Student: The target is RegA, the photosynthetic apparatus regulatory protein of Rhodobacter capsulatus: MAEEEFAELGSDRSLLLVDDDNAFLTRLARAMEKRGFQTEIAETVSAGKAIVQNRAPAYAVIDLRLEDGNGLEVVEALRERRPEARIVVLTGYGAIATAVAAVKMGATDYLSKPADANDITNALLAKGEALPPPPENPMSADRVRWEHIQRVYELCDRNVSETARRLNMHRRTLQRILAKRSPR

The starting design is a 92-residue minibinder: HSEIDYYRNMVMQYEDAILIFRFVAKQGGFTQLNPMINNLSSRVAELKKEVEESEETEEEFDEFDDKEEELFELVMEIIQRVLELRAEAANQ

Computed backbone of the complex, before any changes:
Amino acid sequence: MAEEEFAELGSDRSLLLVDDDNAFLTRLARAMEKRGFQTEIAETVSAGKAIVQNRAPAYAVIDLRLEDGNGLEVVEALRERRPEARIVVLTGYGAIATAVAAVKMGATDYLSKPADANDITNALLAKGEALPPPPENPMSADRVRWEHIQRVYELCDRNVSETARRLNMHRRTLQRILAKRSPR
Amino acid sequence: HSEIDYYRNMVMQYEDAILIFRFVAKQGGFTQLNPMINNLSSRVAELKKEVEESEETEEEFDEFDDKEEELFELVMEIIQRVLELRAEAANQ
Repeated sequence: MAEEEFAELGSDRSLLLVDDDNAFLTRLARAMEKRGFQTEIAETVSAGKAIVQNRAPAYAVIDLRLEDGNGLEVVEALRERRPEARIVVLTGYGAIATAVAAVKMGATDYLSKPADANDITNALLAKGEALPPPPENPMSADRVRWEHIQRVYELCDRNVSETARRLNMHRRTLQRILAKRSPR
Repeated sequence: HSEIDYYRNMVMQYEDAILIFRFVAKQGGFTQLNPMINNLSSRVAELKKEVEESEETEEEFDEFDDKEEELFELVMEIIQRVLELRAEAANQ
């Protein structure tokens, strides 16, 4: 499977990674190099823009929030220099990130954290030819939040304490939410 | 983790959504989204301040939950409007 994905990378394998978390960047760069990418890293908007100006990469993974600004500024710079570049923006996790994914259909692929190298590779290789269809009916706010919490709960084998830690929420708050019936 | 940390993280998620919506509006030339995004931004900023100043009472947490429901409805309205505007642009 990974070998087949390497065959799909094309001749330009350059990948820019922009994130202010150096430990994450280091781990991600190693994982992406194992997948055939040739990585460069930046920890700021300014550094990312400088790399794009010097040599626009074929691929980019860009964190939305950076210390010196909005990561979408790097996206804009890269789109200007190389319109065909494949760009994934990393956002905070949760129901909001899922709802916002419906908006990405016209501009840039978005992927909520946590995201591993497989998720990122899949998003980078899913070129515009296979744009996801828009949702037929937008889910209600309550339904999206409830379903996200239920999914994490099941992933944690219905362990309330572990679910609360993963969702960065107090145990009591989670228990209150889990006691509710599924909203329409 | 405390319950207040849940609400701090929730506010940050809406701030992220606002950044994305402004970018989408700019790229599409959808200036009619700006009043909706500004309204969302104003309400998120207000909630952020309330969360920062919270005495962590149950009444406050219930109020934060109610306000989040309103914020998420605004998010879904903006998403729906983006989809409509893109469909209109594709027919032009």

What is the site like?

Tutor: The target offers nonpolar side chains at I96, V100, V103 and M105, a loop around Y93, and charged groups including R65, D142, R145 and R176. The starting binder has no reliable placement against it. Nothing here is assayed; all structures and effects on binding are a model's predictions.

Student: The first trial puts N9S and E69H into the binder, with no known contacts to lose. Is predicted binding worse or better?

Tutor: Neither; about unchanged. The binder still finds no dependable position, so the starting design remains the parent sequence, the one each trial builds on.

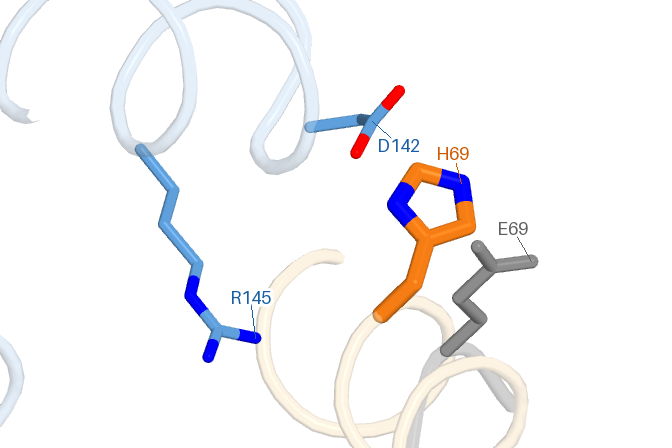
E69H near target D142 and R145, with the old side chain gray, the new one orange and target residues blue. Throughout, dashed lines are the polar contacts of just the one model drawn; some don't hold up in repeat predictions, and the text doesn't count them.

Student: Assuming a variant of this unplaced binder with V24T and R86M were built, would it beat the parent sequence?

Tutor: Most likely, yes, by a large predicted margin, and both substitutions are kept. T24 in helix 1 and M86 in helix 3 both rest against target M105. Removing arginine's charge beside that methionine may help, but neither substitution is tested alone.

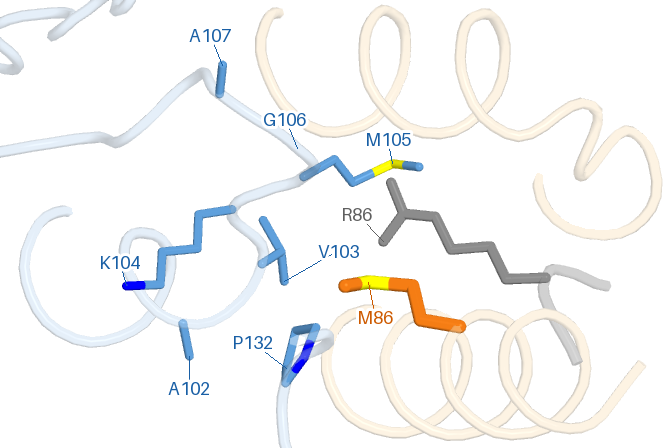
R86M beside target V103, K104, M105 and G106.

Student: Binder Q27 hydrogen-bonds to target R79, and F72 lies against target I96, A141 and R145. Do Q27M and F72K make a weaker binder?

Tutor: Not weaker, just about equivalent in the model, so neither is kept. M27 only grazes the target, while K72 meets target M139 and forms a salt bridge with D142. The new charge pair may offset the lost packing.

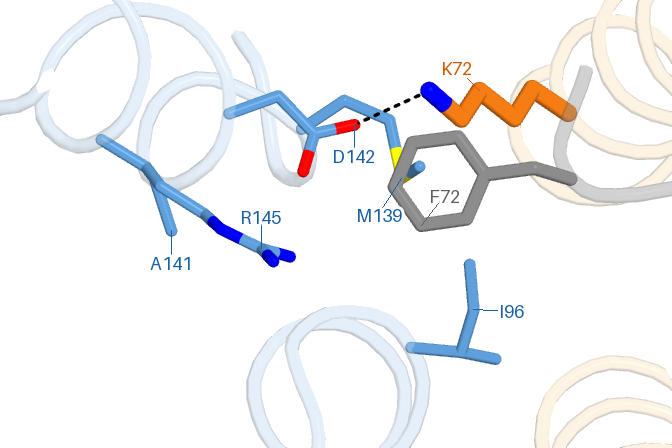
F72K among target I96, M139, A141, D142 and R145.

Student: Binder I79 contacts target A99, V100 and V103, V82 also meets V103, and A87 grazes target P134. Is binding worse or better with I79V, V82M and A87E?

Tutor: Worse, by prediction. The binder shifts, none of the new side chains holds a steady contact, and binder Q13 and F72 leave target I96. Shortening I79 may loosen the nonpolar fit, though the other substitutions could share the blame.

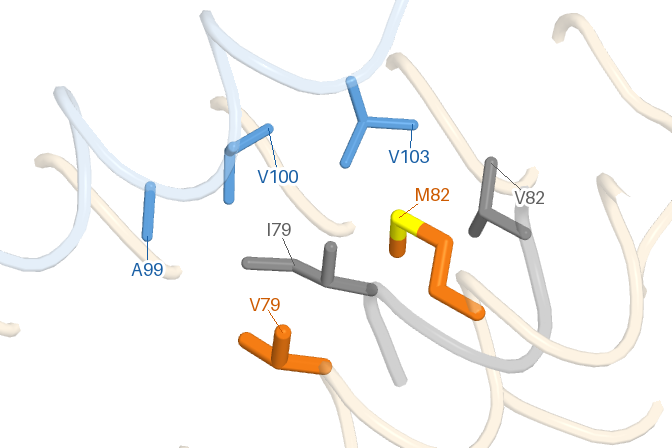
I79V and V82M opposite target A99, V100 and V103.

Student: Binder Y6 lies on target M169 and H170, G28 brushes target M105, and L83 meets target P135. Would a variant with Y6T, G28V and L83I beat the parent sequence?

Tutor: Probably not; it is predicted to fall short. I83 reaches target P134 and P135, but T6 makes only glancing contact and V28 nothing steady. The binder moves, and its I20 loses target L64. Removing the large ring at position 6 is one plausible cause.

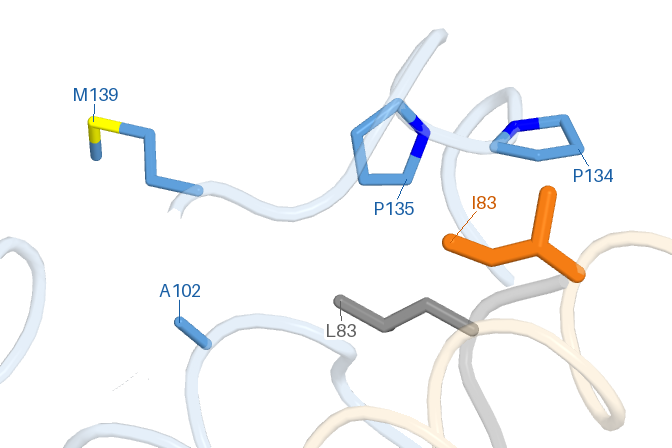
L83I near target P134 and P135.

Student: Binder M12 leans on target R65, and F72 on target I96, A141 and R145. Might M12R and F72Y weaken binding?

Tutor: It is computed to stay about equivalent, so the parent sequence stands. R12 still touches target R65 despite their like charges, and Y72 retains target I96 and A141. Tyrosine presumably does much of phenylalanine's job.

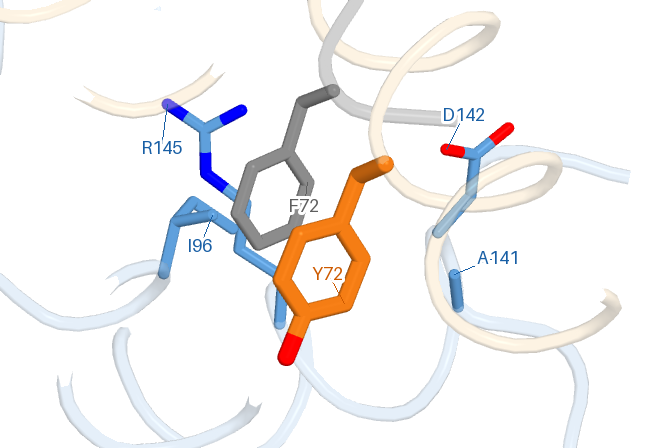
F72Y with target I96, A141, D142 and R145.

Student: Binder D66 and E69 both form salt bridges with target R176, E69 is also near target D142, and Q80 skims target P135 and P138. Is binding worse or better with D66E, E69D and Q80E?

Tutor: Neither; the prediction hardly moves, and nothing is kept. Both salt bridges go, D69 stays near the like-charged D142, and E80 skims P138. Those bridges may matter little, or new contacts from binder H1 to target N168 and M169 may compensate.

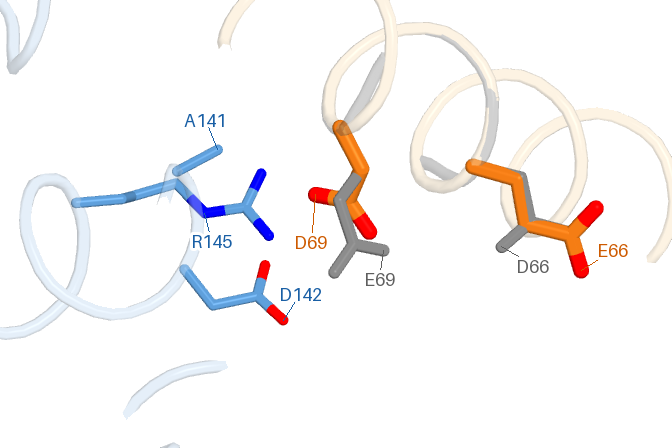
E69D and D66E with target D142 and R145, the old binder overlaid on the new pose.

Student: Binder M76 sits on target A141, and Q80 lightly touches target P135 and P138. If built, would a variant with M76E and Q80I outdo the parent sequence?

Tutor: Probably not; they are modelled as about even. E76 hydrogen-bonds to the backbone of target M139, and I80 settles against both prolines. However, binder L19 and I20 lose target L64, so gains and losses may cancel.

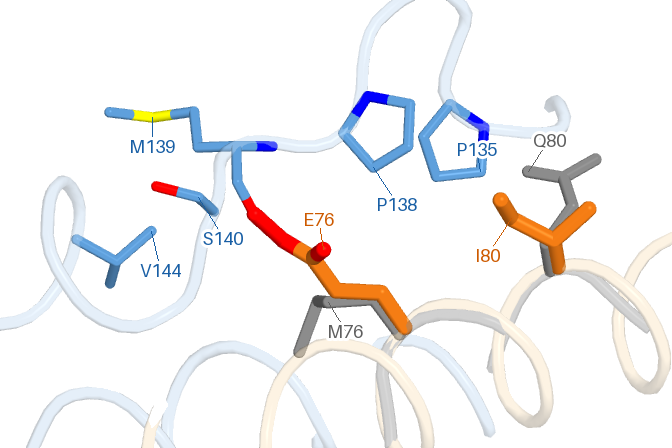
M76E and Q80I with target P135, P138 and M139, the old binder overlaid on the new pose.

Student: Binder L19 touches target L64 and N70. Can you tell me if L19M makes a weaker binder?

Tutor: Not weaker; predicted stronger, in fact, and it joins the parent sequence. M19 touches the same two residues, while binder Y6 gains a hydrogen bond to target R145. Flexible methionine may fit more easily, but the local contacts do not explain the gain.

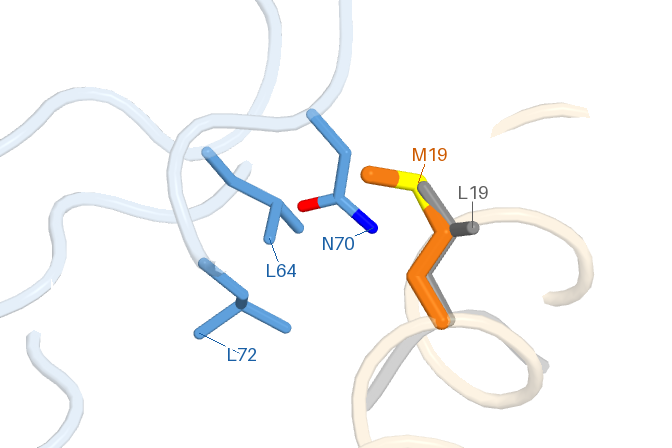
L19M beside target L64, N70 and L72.

Student: Binder A17 just reaches target I96 and V100, and E69 now has no stable partner. Is binding worse or better with A17L and E69D?

Tutor: Far worse, the model predicts. L17 presses on I96 and V100, and D69 pairs with target R145 close to D142. Meanwhile binder M12 loses target R65, and I79 loses target A99. Since E69D is tolerated in an earlier combination, I suspect leucine's bulk, which may wedge the surfaces apart.

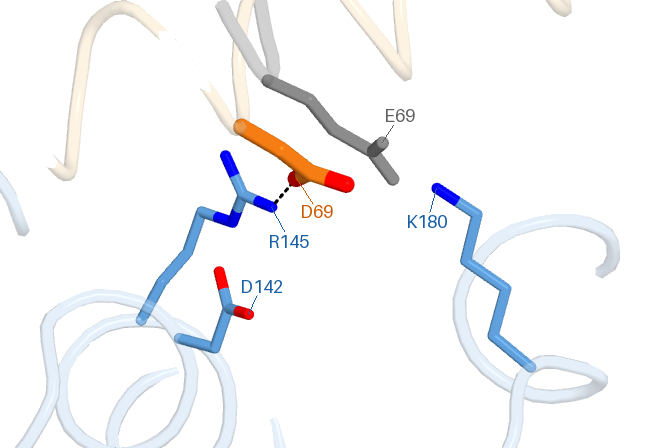
E69D near target D142, R145 and K180.

Student: Binder E3 rests on target H170. Would an E3F variant beat the parent sequence?

Tutor: Probably not; they are expected to be about even, so E3 stays. F3 lies against target R172, T173 and R176, but binder M86 loses target M105 and Y6 changes hydrogen-bond partners. This looks like an exchange of contacts without net benefit.

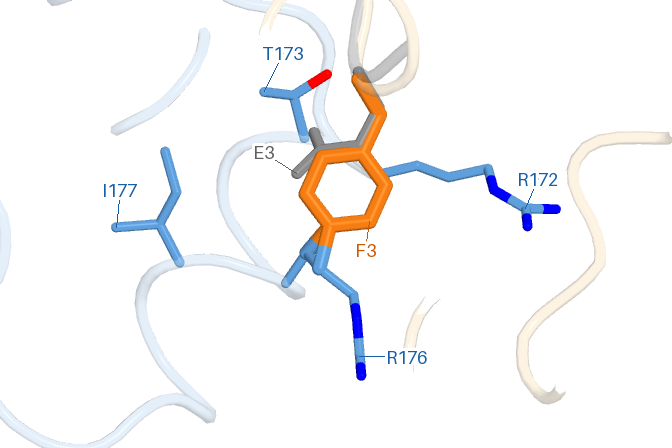
E3F with target R172, T173 and R176, the old binder overlaid on the new pose.

Student: Binder Y14 contacts target I96, M19 target L64 and N70, and M86 target M105. I wonder whether Y14F, M19D and M86E weaken binding.

Tutor: They strengthen it in the prediction, and all three carry forward. F14 keeps I96, D19 hydrogen-bonds to N70, and E86 keeps M105 while bonding to the backbone of target G106. Binder N9 and Q13 also gain hydrogen bonds to the backbone of target Y93. These polar contacts may explain the gain, but no single substitution can be credited.

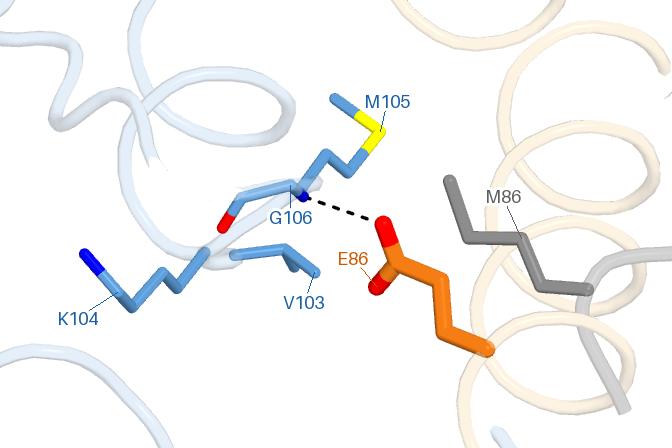
M86E beside target K104, M105 and G106.

Student: Binder E3 now touches target H170 and R172 and pairs with R176, D19 bonds to target N70, and V75 grazes target V100. Is binding worse or better with E3Q, D19L and V75H?

Tutor: Worse, as computed. Q3 loses the salt bridge, L19 trades its hydrogen bond for packing, and H75 bonds to target Y93, whose backbone loses its bonds to binder N9 and Q13. Any of these polar losses could be responsible.

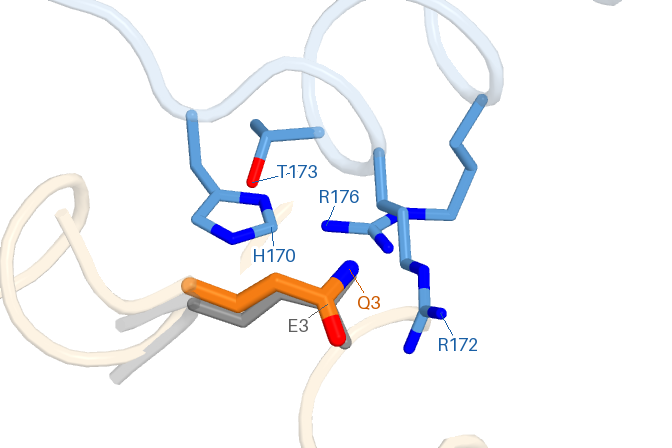
E3Q near target H170, R172 and R176.

Student: Binder Q13 hydrogen-bonds to the target backbone at Y93, A95, I96 and A97. Assuming Q13N were built, would it beat the parent sequence?

Tutor: Probably not; its predicted binding falls short. N13 touches I96 but keeps only the bond to Y93. Asparagine carries the same amide on a side chain one carbon shorter, so reach is probably what matters here.

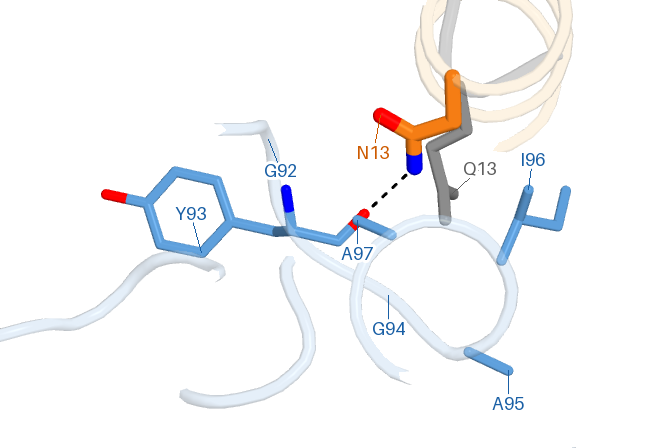
Q13N against target Y93, A95, I96 and A97.

Student: Binder Y7 hydrogen-bonds to target R176, while E86 contacts target M105 and the G106 backbone. Do Y7F and E86K make a weaker binder?

Tutor: Yes, weaker in the model. F7 lacks the hydroxyl needed for its bond, and K86 keeps M105 but bonds to the backbone of target K104 instead. Binder E58 also loses its salt bridge to R176. Either the missing hydroxyl or the charge reversal could be costly.

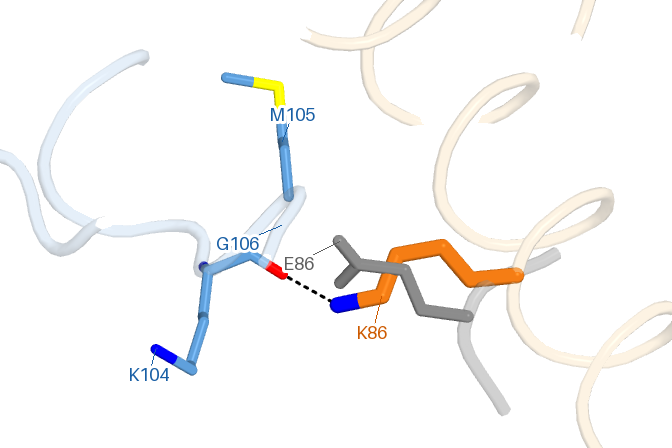
E86K beside target K104, M105 and G106.

Student: Binder Q27 brushes target E76, Q80 lies on target P138, and E86 holds target M105 and G106. Is binding worse or better with Q27Y, Q80Y and E86H?

Tutor: Worse, according to the prediction. Y27 meets target R79, Y80 bonds to the target's M139 backbone, and H86 touches target M105 and L131. Yet the G106 bond disappears, binder F23 leaves target E76, and E58 leaves target R176. Those losses may outweigh the added contacts.

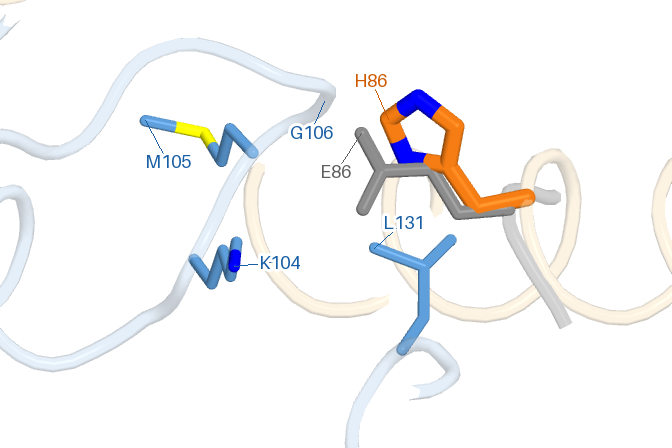
E86H near target M105, G106 and L131.

Student: Which design is best overall?

Tutor: The one carrying Y14F, L19D, V24T and R86E relative to the start. It has a confidently modelled interface and far better predicted binding: HSEIDYYRNMVMQFEDAIDIFRFTAKQGGFTQLNPMINNLSSRVAELKKEVEESEETEEEFDEFDDKEEELFELVMEIIQRVLELEAEAANQ

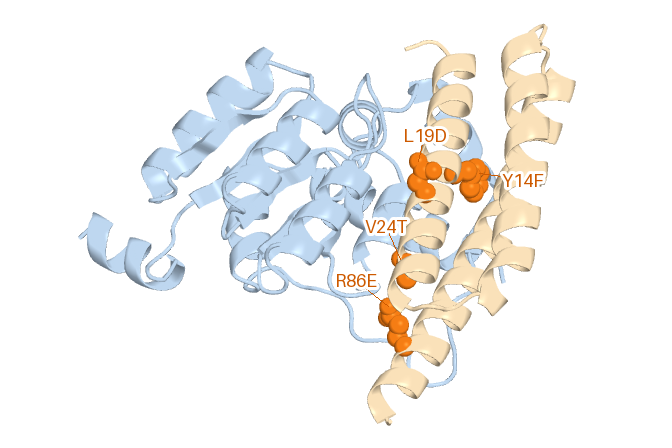
The whole final complex, with the target pale blue, the binder pale orange and side chains that differ from the start as orange spheres.

Student: What does this target want from a binder?

Tutor: The predictions favor a nonpolar core from helices 1 and 3, with binder F14, I20, I79, V82 and L83 covering target I96, V100, V103 and M105. Beside it they favor glutamine at 13, long enough to reach the target backbone from Y93 to A97.

Around the rim they favor binder D19 at target N70, E86 at target G106, and E3 and Y7 at target R176, along with a ring at 6, although this evidence comes from combined substitutions. Binder positions 12, 72 and 76 appear more tolerant, and position 3 also accepts phenylalanine in an earlier parent sequence.

They argue against shortening Q13 and, less certainly, against bulk at 17, a smaller side chain at 79 or a positive charge at 86. A larger side chain that adds contacts locally often costs others elsewhere.